Engineer: How does a nanobody grip a surface crowded with acidic side chains, yet interrupted by basic ones and nonpolar patches? That is the problem at this site on YtkD, a putative 8-oxo-dGTP diphosphatase from Jeotgalicoccus.

The target sequence is: MKTFTDFEGRRVTLENSYVENTKHVLIIPKFNGQFLLTKHKERGVEFPGGKVDEGESLVEGAQRELYEETGGLVGNLHFVGTYTVHDDEETFSKAAFCCNIERLDELKHYYETHGPMLVDDIDDIADDDKSLLLKDDCIVYLYNEVRENGCQ

The starting nanobody is: EVQLVESGGGLVEAGGSLRLSCVASGLTSRINALAWFRQVPGQEREFVSHISLSTGSTYYADSVKGRFTISRDNAKNAMYLQMNELKPDDTAVYYCAALPVPVRREDLIEAVEFWGQGTQVTVSS

Predicted structure:
């Protein structure tokens, strides 16, 4: 288990297993050798993710959030870890996945984002364009694991 | 080849019930949800309900929650929409749809890969 500190000073733990009552997902998707991100209208450039619905599995929610935010379709997601943000009042967890996108559709609406963005490396993104989430040490650690070891 | 065939439409008085059926054949492994959409002439198709093929989870548009129930029968390759407490505003052509992901927003009609031919539901006052 690894420990990080987020941008707000909260303790973050990362473990290689699913955590009970996890309601959020994060996806580190690849398409044709590039990484697929979203341009969030308020937060900036970040990996797709969100909260799963009642009755929705983590995998199903991740597939849905990925498609809704980017148009990316995937049959298989690969679990890469659960990170937990520890807050005095509320603790929450995100299940992180990676995947190789099978098809990228162009959608009429991307909701809270301006749509997908493909990069060879997140370091190619100007720091002012990155969301705080994309600068988060735990998320960067997960990205580097996927970049160096692949998504399998 | 994917084929979706709807049935069960008809004329019913307000407050009544109908059960729509969709027989789905040839579904590929990329299809993970079946859904109902409806269309009033001159308007775009609108989402009604979906059911996940992997988990069986269901989702409903706000306008039909509590009145409509989606279900499926794997042995018959069929999906159903039980429509209760029907209102004149429910009058539409109802379409069966197949999707790669179980979208839950009404404006993601682009996700639909295959459509049925539709079945008319008419609710009289």
């Amino acid at each position: 288990m690894k420990t990080f500190t987020d941008f707000e000073g909260r303790r973050v733990t990362l473990e290689n297993s699913y955590v009970e009552n996890t309601k959020h997902v994060l996806i580190i998707p690849k398409f044709n050798g590039q990484f697929l991100l979203t341009k969030h209208k308020e937060r900036g450039v970040e990996f797709p993710g969100g909260k799963v619905d009642e009755g929705e599995s983590l995998v199903e929610g991740a597939q849905r959030e990925l498609y809704e935010e980017t148009g990316g379709l995937v049959g298989n997601l690969h679990f890469v870890g659960t990170y937990t943000v520890h807050d005095d009042e509320e603790t929450f967890s995100k299940a992180a996945f990676c995947c190789n996108i099978e098809r990228l559709d162009e959608l009429k609406h991307y909701y809270e984002t301006h749509g997908p963005m493909l990069v060879d490396d997140i370091d190619d993104i100007a720091d002012d364009d990155k969301s705080l989430l994309l600068k988060d040490d735990c998320i960067v650690y997960l990205y580097n694991e996927v970049r160096e070891n692949g998504c399998q | 080849e994917v084929q979706l065939v709807e049935s069960g439409g008809g004329l019913v008085e307000a407050g009544g019930s109908l059960r729509l059926s969709c027989v789905a054949s040839g579904l590929t492994s990329r299809i993970n949800a079946l859904a109902w959409f409806r269309q009033v002439p001159g308007q775009e198709r609108e989402f009604v309900s979906h059911i996940s093929l992997s988990t069986g989870s269901t989702y409903y548009a706000d306008s039909v929650k509590g009145r409509f129930t989606i279900s499926r029968d794997n042995a018959k390759n069929a999906m159903y929409l039980q429509m209760n407490e029907l209102k004149p505003d429910d009058t539409a052509v109802y379409y069966c749809a197949a999707l790669p992901v179980p979208v839950r927003r009404e404006d993601l009609i682009e996700a639909v890969e295959f459509w049925g031919q539709g079945t008319q539901v008419t609710v009289s006052s």

Analyst: Every structure and outcome here is computed, and none is measured. Numbering runs sequentially along each chain, without an antibody numbering scheme. We compare each mutant with the baseline, the best design so far.

Engineer: Is predicted binding gained or reduced with R105S/A111S, both in the binder's CDR3 loop?

Analyst: Reduced. The replacements remove a positive charge and add small hydroxyl side chains. Neither the start nor this mutant has a reliable placement on the target, so contacts cannot explain the loss.

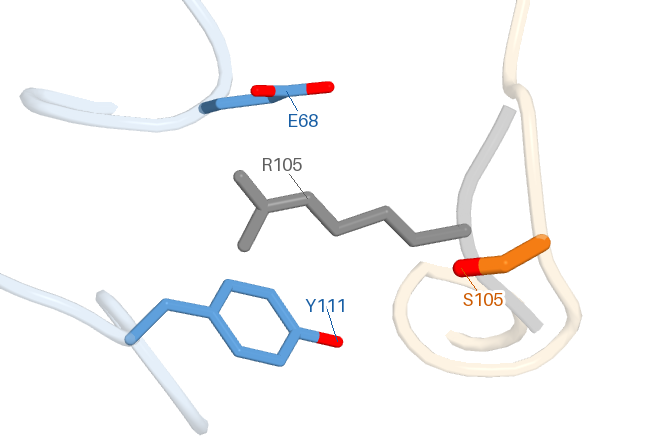
R105S near target Glu68 and Tyr111, with the old side chain gray, the new one orange and target residues blue. Here and below, any dashes link polar atoms that lie close in one sampled model; the text follows the consensus of the predictions, so the two can differ.

Engineer: Might P102I/L108I, also in CDR3, be expected to bind more poorly?

Analyst: Yes, poorer binding is expected. Losing proline frees the backbone, while isoleucine brings branching close to it. Either could reshape the loop, but the pose remains uncertain.

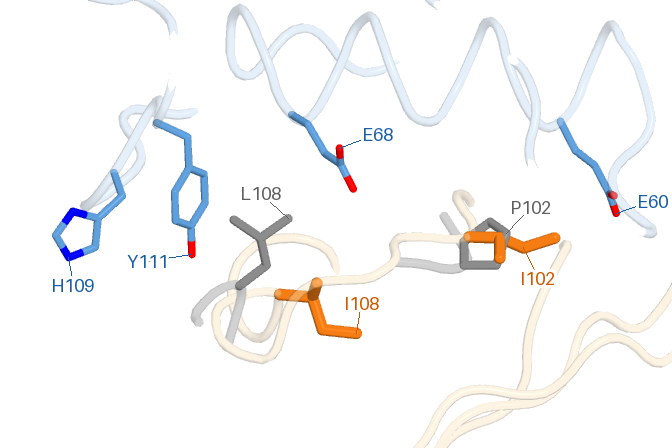
P102I/L108I with target Glu60, Glu68, His109 and Tyr111.

Engineer: Is S54D/L108Y predicted to hold onto the target as well as the baseline does?

Analyst: No, it holds on less well in the model. It adds an acid to CDR2 and an aromatic ring to CDR3. Extra negative charge might suit this acidic site poorly, though there is no dependable pose to support that inference.

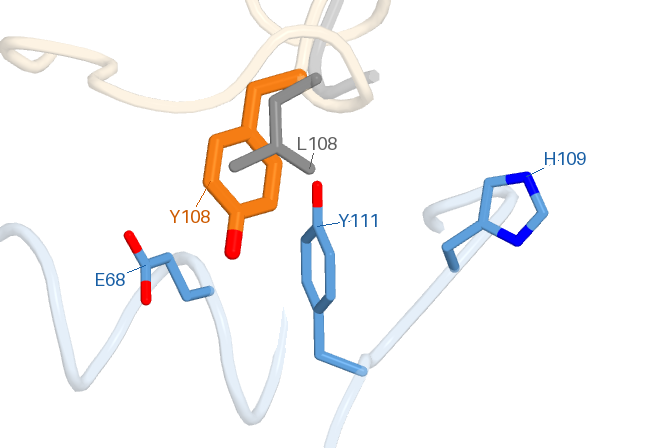
L108Y with target Glu68, His109 and Tyr111.

Engineer: What does V101I/L108N, in CDR3, do to predicted affinity?

Analyst: It raises it, and this becomes the baseline. A credible pose emerges, with binder Ile101 resting against target Gln63, Tyr67 and Leu73. Binder Asn108 makes no lasting contact. Isoleucine's extra carbon may fill that partly nonpolar patch better, but removing the leucine could matter too.

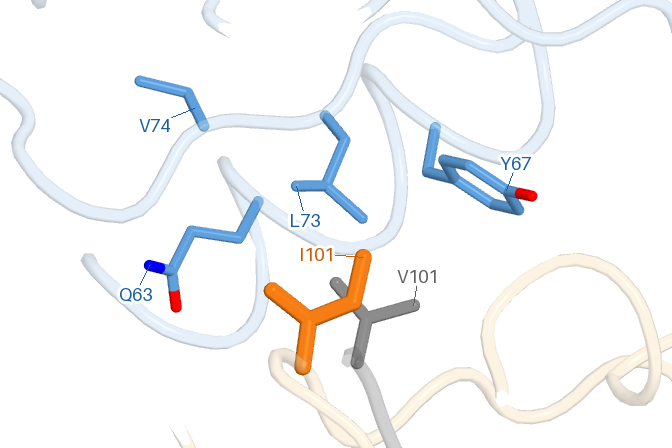
V101I with target Gln63, Tyr67, Leu73 and Val74.

Engineer: With D107L in CDR3, is computed binding gained or reduced?

Analyst: Reduced. Binder Asp107 hydrogen-bonds to target Tyr111 in the baseline. Leucine's side chain cannot do that, and the pose becomes uncertain. Either the missing bond or the added bulk could be responsible.

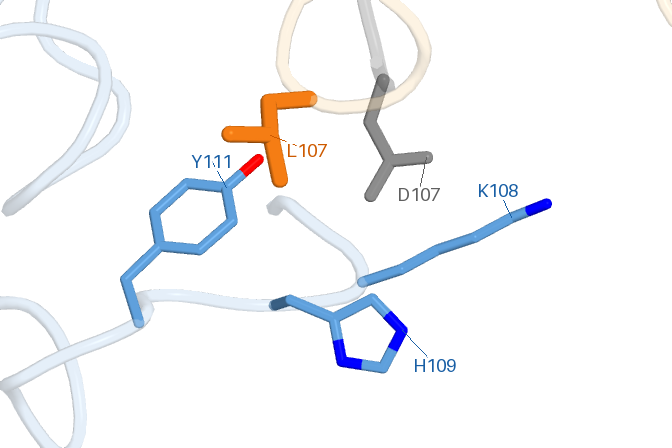
D107L with target Lys108, His109 and Tyr111.

Engineer: Should we expect poorer binding from V103L/E110Q, another CDR3 pair?

Analyst: No, it should bind better, and both replacements are carried forward. Binder Val103 has no consistent contact, whereas the longer leucine reaches target Arg64 and Tyr67. Binder Gln110 keeps the glutamate's contact with target Leu107 and adds a hydrogen bond to the backbone of target Glu106. Longer reach and less negative charge are both plausible benefits, and we cannot separate them.

Elsewhere, binder Arg30 pairs with target Glu102, and binder Arg104 settles against target Glu56 and away from the like charge of target Arg64. Binder Ser54 loses its hydrogen bond to target Glu60, and binder Ile101 leaves target Tyr67.

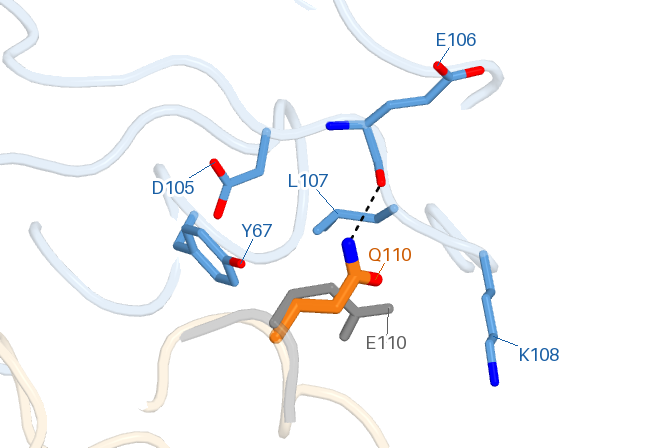
E110Q with target Tyr67, Glu106 and Leu107.

Engineer: Does the modelled grip stay as good with I101P in CDR3?

Analyst: No, predicted binding is far weaker. Binder Ile101 lies against target Gln63 and Leu73, while the proline mutant has no trustworthy pose. A third consecutive proline probably constrains the loop as well as shortening its reach into that patch.

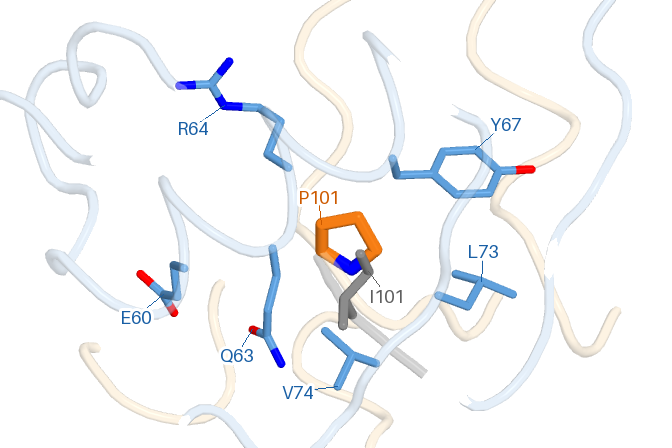
I101P with target Gln63, Tyr67 and Leu73.

Engineer: How does R104Y, in the same loop, affect expected affinity?

Analyst: It lowers it sharply. Binder Arg104 forms a salt bridge with target Asp53, hydrogen-bonds to the backbone of target Glu54, and lies against target Glu56 and Arg64. With tyrosine, the model no longer finds a convincing placement. A neutral ring seems a poor substitute for a flexible cation beside this acidic loop.

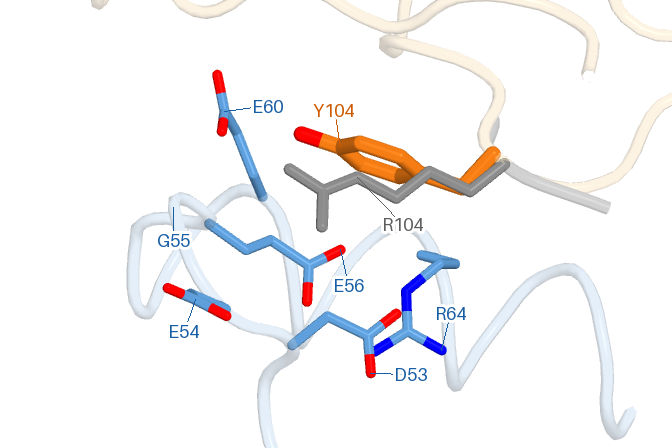
R104Y with target Asp53, Glu54, Glu56 and Arg64.

Engineer: Do the predictions show binding gained or reduced with R104M/R105K?

Analyst: Greatly reduced, and the pose is unreliable. Methionine offers length but cannot make binder Arg104's salt bridge to target Asp53. Its CDR3 neighbour Arg105 pairs with target Glu68 and touches target Tyr111 in the baseline, and lysine at least keeps that charge. The tyrosine result makes position 104 the likelier cause, though both may contribute.

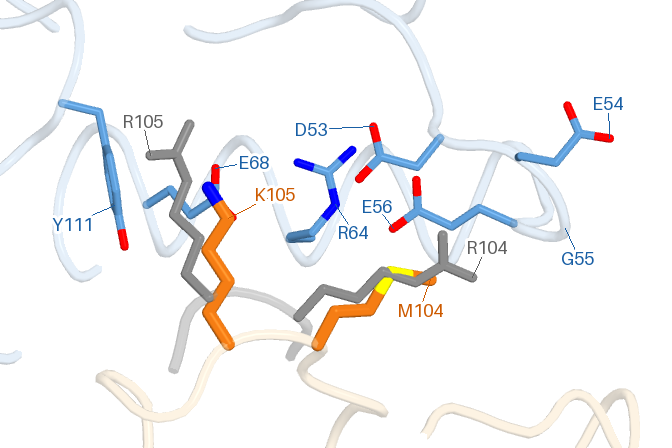
R104M/R105K with target Asp53, Glu56, Glu68 and Tyr111.

Engineer: Might T55F/R105K be expected to bind more poorly?

Analyst: Yes, it should be weaker. In CDR2, binder Thr55 touches and hydrogen-bonds to target Glu60. Phenylalanine touches target Val59 and Glu60 but gives up the bond. Binder Lys105 preserves the contacts with target Glu68 and Tyr111, while binder Arg104 moves near the positive charge of target Arg64. Trading a hydroxyl for a ring beside a carboxylate may be costly, but that replacement is not isolated.

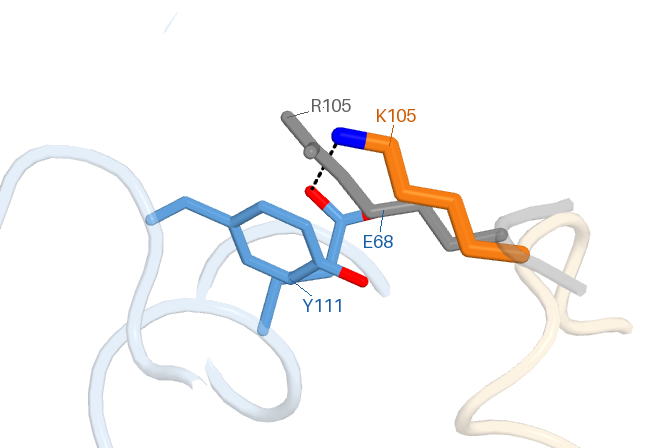
R105K with target Glu68 and Tyr111.

Engineer: Is E113L, in CDR3, predicted to hold on as well as before?

Analyst: Yes, and even better, so it joins the baseline. Binder Glu113 has a salt bridge to target Arg103, while leucine has no persistent contact. However, binder Ser54 regains its bond to target Glu60, and binder Arg104 turns its contact with target Glu56 into a salt bridge, although it sits near target Arg64. Binder Gln110 slips off target Leu107. Perhaps shedding negative charge, or letting the loop resettle, outweighs the lost ion pair.

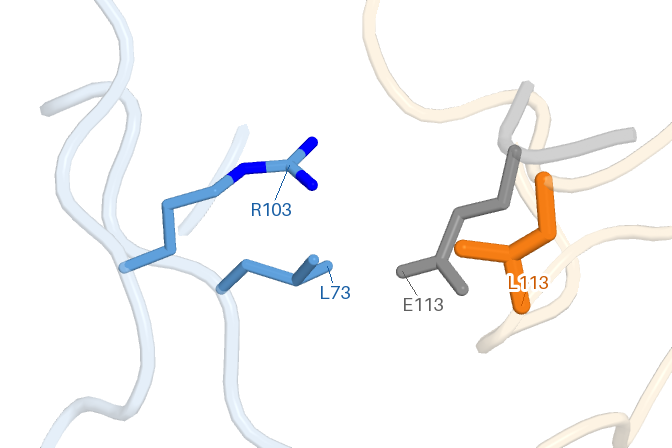
E113L with target Leu73 and Arg103.

Engineer: What happens to computed affinity with P100N/R104G in CDR3?

Analyst: It falls steeply, and no clear pose remains. In the baseline, binder Pro100 rests on target Leu73, and binder Arg104 pairs with target Asp53 and Glu56. Glycine cannot form those salt bridges, and both replacements probably loosen the loop. Their shares of the loss are unknown.

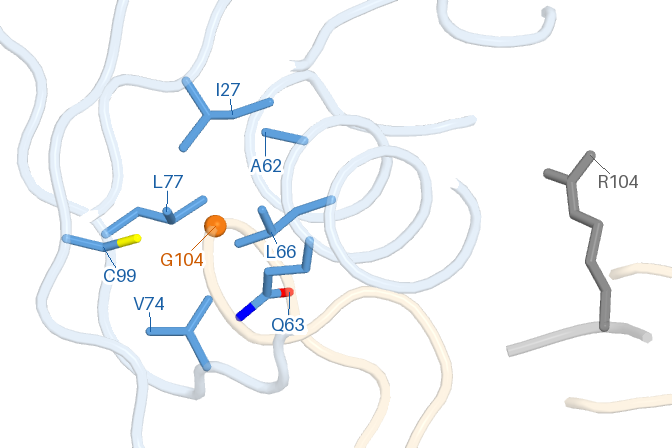
R104G in the mutant laid onto the earlier design's pose, with target Gln63, Leu66 and Val74.

Engineer: Is predicted binding gained or reduced with D107A?

Analyst: Neither, it is about the same, and the baseline stays. Binder Asp107's hydrogen bond to target Tyr111 disappears, and alanine only grazes target Leu107 and Tyr111. The bond therefore looks dispensable, which suggests that leucine's earlier cost here comes from its bulk.

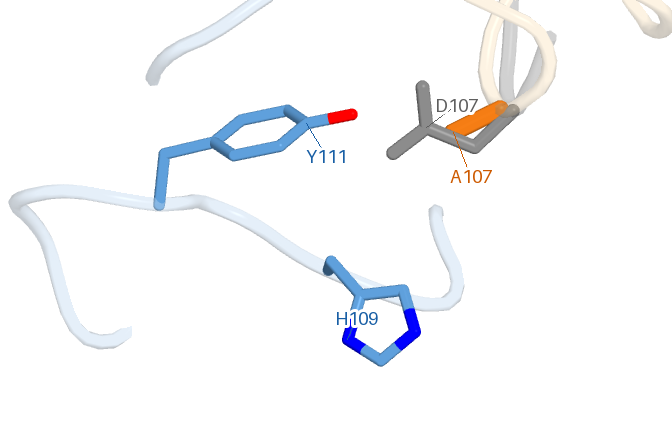
D107A with target His109 and Tyr111.

Engineer: Would N108A, next along CDR3, be expected to bind more poorly?

Analyst: No, it should bind far better, and it becomes the baseline. Binder Asn108 by now touches target Tyr67, whereas alanine has no stable contact. Binder Ser54 also loses its bond to target Glu60. The contacts do not explain this gain, though a small side chain might let the loop seat more comfortably.

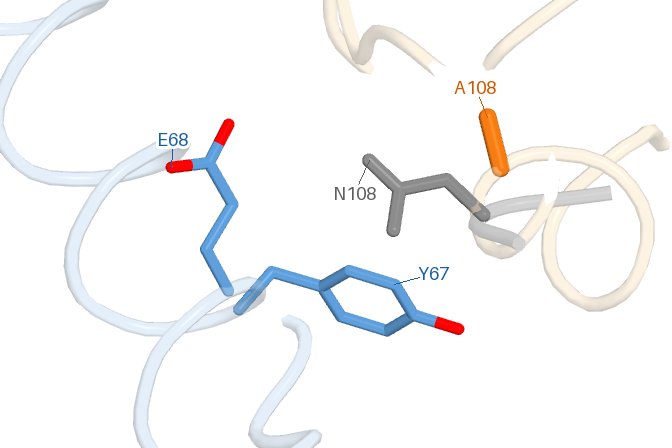
N108A with target Tyr67 and Glu68.

Engineer: Does R104E keep its modelled hold on the target?

Analyst: No, it is predicted to hold on far less well, with no settled pose. Binder Arg104's salt bridges to target Asp53 and Glu56 presumably give way to repulsion. Glutamate could in principle pair with target Arg64, but the acidic loop appears to dominate.

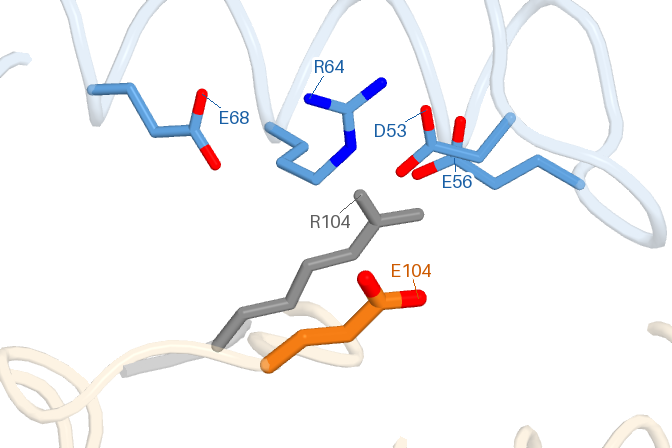
R104E with target Asp53, Glu56, Arg64 and Glu68.

Engineer: What does Y59R/R105K do to expected affinity?

Analyst: It reduces it greatly. In CDR2, binder Tyr59 only brushes target Asp53, while arginine makes a salt bridge there and bonds to the backbone of target Glu54. Binder Ser54 also recovers its bond to target Glu60. But binder Lys105 loses the salt bridge to target Glu68 and merely skims target Tyr111, and binder Arg104 loses its pairing with target Glu56.

The new arginine may compete with binder Arg104 for the acidic loop. Lysine keeps its salt bridge in T55F/R105K, so we cannot simply blame it here.

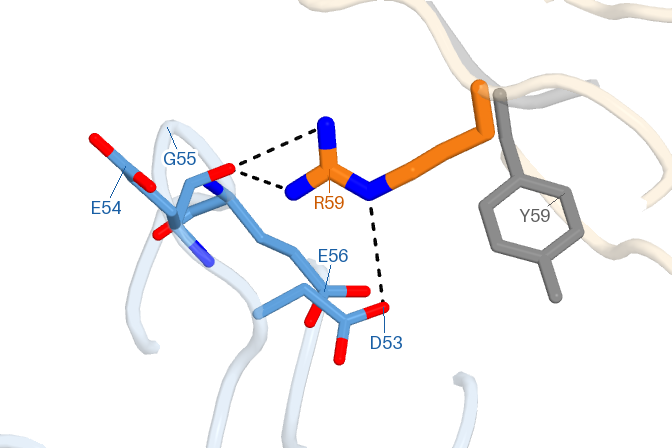
Y59R with target Asp53, Glu54, Gly55 and Glu56.

Engineer: And is computed binding gained or reduced with D107A/A108I?

Analyst: Much reduced. Binder Asp107 touches target Leu107 in this baseline. Alanine instead meets target Tyr67 and Tyr111, with a backbone hydrogen bond to the latter. Binder Ile108, like the alanine it replaces, finds no regular partner.

Binder Leu103 and Arg104 gain contact with target Arg64 and Asp53, respectively. However, binder Arg30 approaches the like charge of target Arg103, and framework Glu44 loses its salt bridge to target Lys108. Since D107A alone is neutral on an earlier baseline, bulk at binder position 108 is the likelier cause.

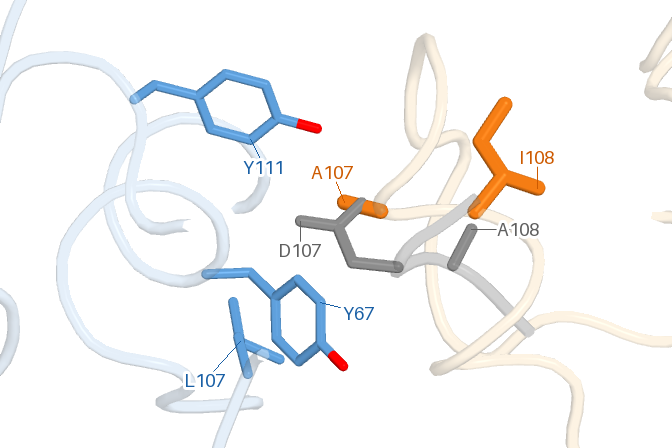
D107A/A108I with target Tyr67, Leu107 and Tyr111.

Engineer: Which design comes out best overall?

Analyst: The one carrying V101I/V103L/L108A/E110Q/E113L relative to the start. It is predicted to bind far better, with a confidently modelled interface.

Its sequence is: EVQLVESGGGLVEAGGSLRLSCVASGLTSRINALAWFRQVPGQEREFVSHISLSTGSTYYADSVKGRFTISRDNAKNAMYLQMNELKPDDTAVYYCAALPIPLRREDAIQAVLFWGQGTQVTVSS

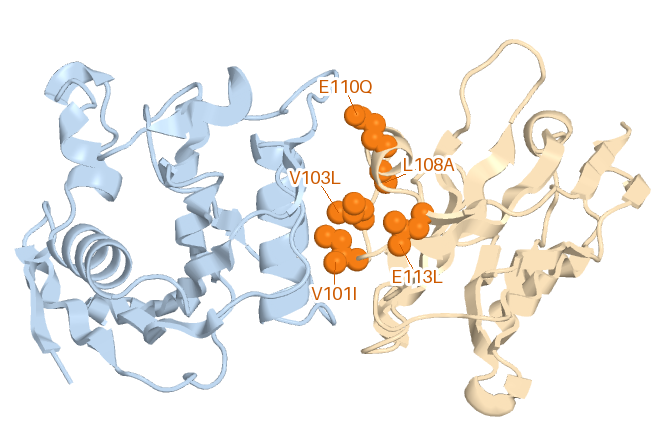
The final complex, with the target pale blue, the binder pale orange and side chains that differ from the start as orange spheres.

Engineer: So what does this target want from a binder?

Analyst: The predictions favor a CDR3 that combines nonpolar packing with well-placed positive charge. The binder's Pro100 and Ile101 cover target Leu73, with Ile101 also reaching target Gln63. Binder Pro102 rests on target Glu60, and binder Leu103 on target Tyr67. Arginine at binder 104 pairs with target Asp53 and Glu56, and every mutant lacking it fares far worse. Binder Arg105 pairs with target Glu68, though it is never replaced alone.

Around that core, the favored design has small hydroxyl side chains, binder Ser52 and Thr55, bonding to target Glu60. Binder Gln110 bonds to the backbones of target Glu106 and, through its own backbone, reaches target Arg103, while binder Glu44 pairs with target Lys108.

On the binder, the predictions favor alanine at 108, a small residue at 107, and leucine over glutamate at 113. They disfavor proline at 101, bulk at 107 or 108, and added salt bridges that come at the expense of those the CDR3 arginines already make.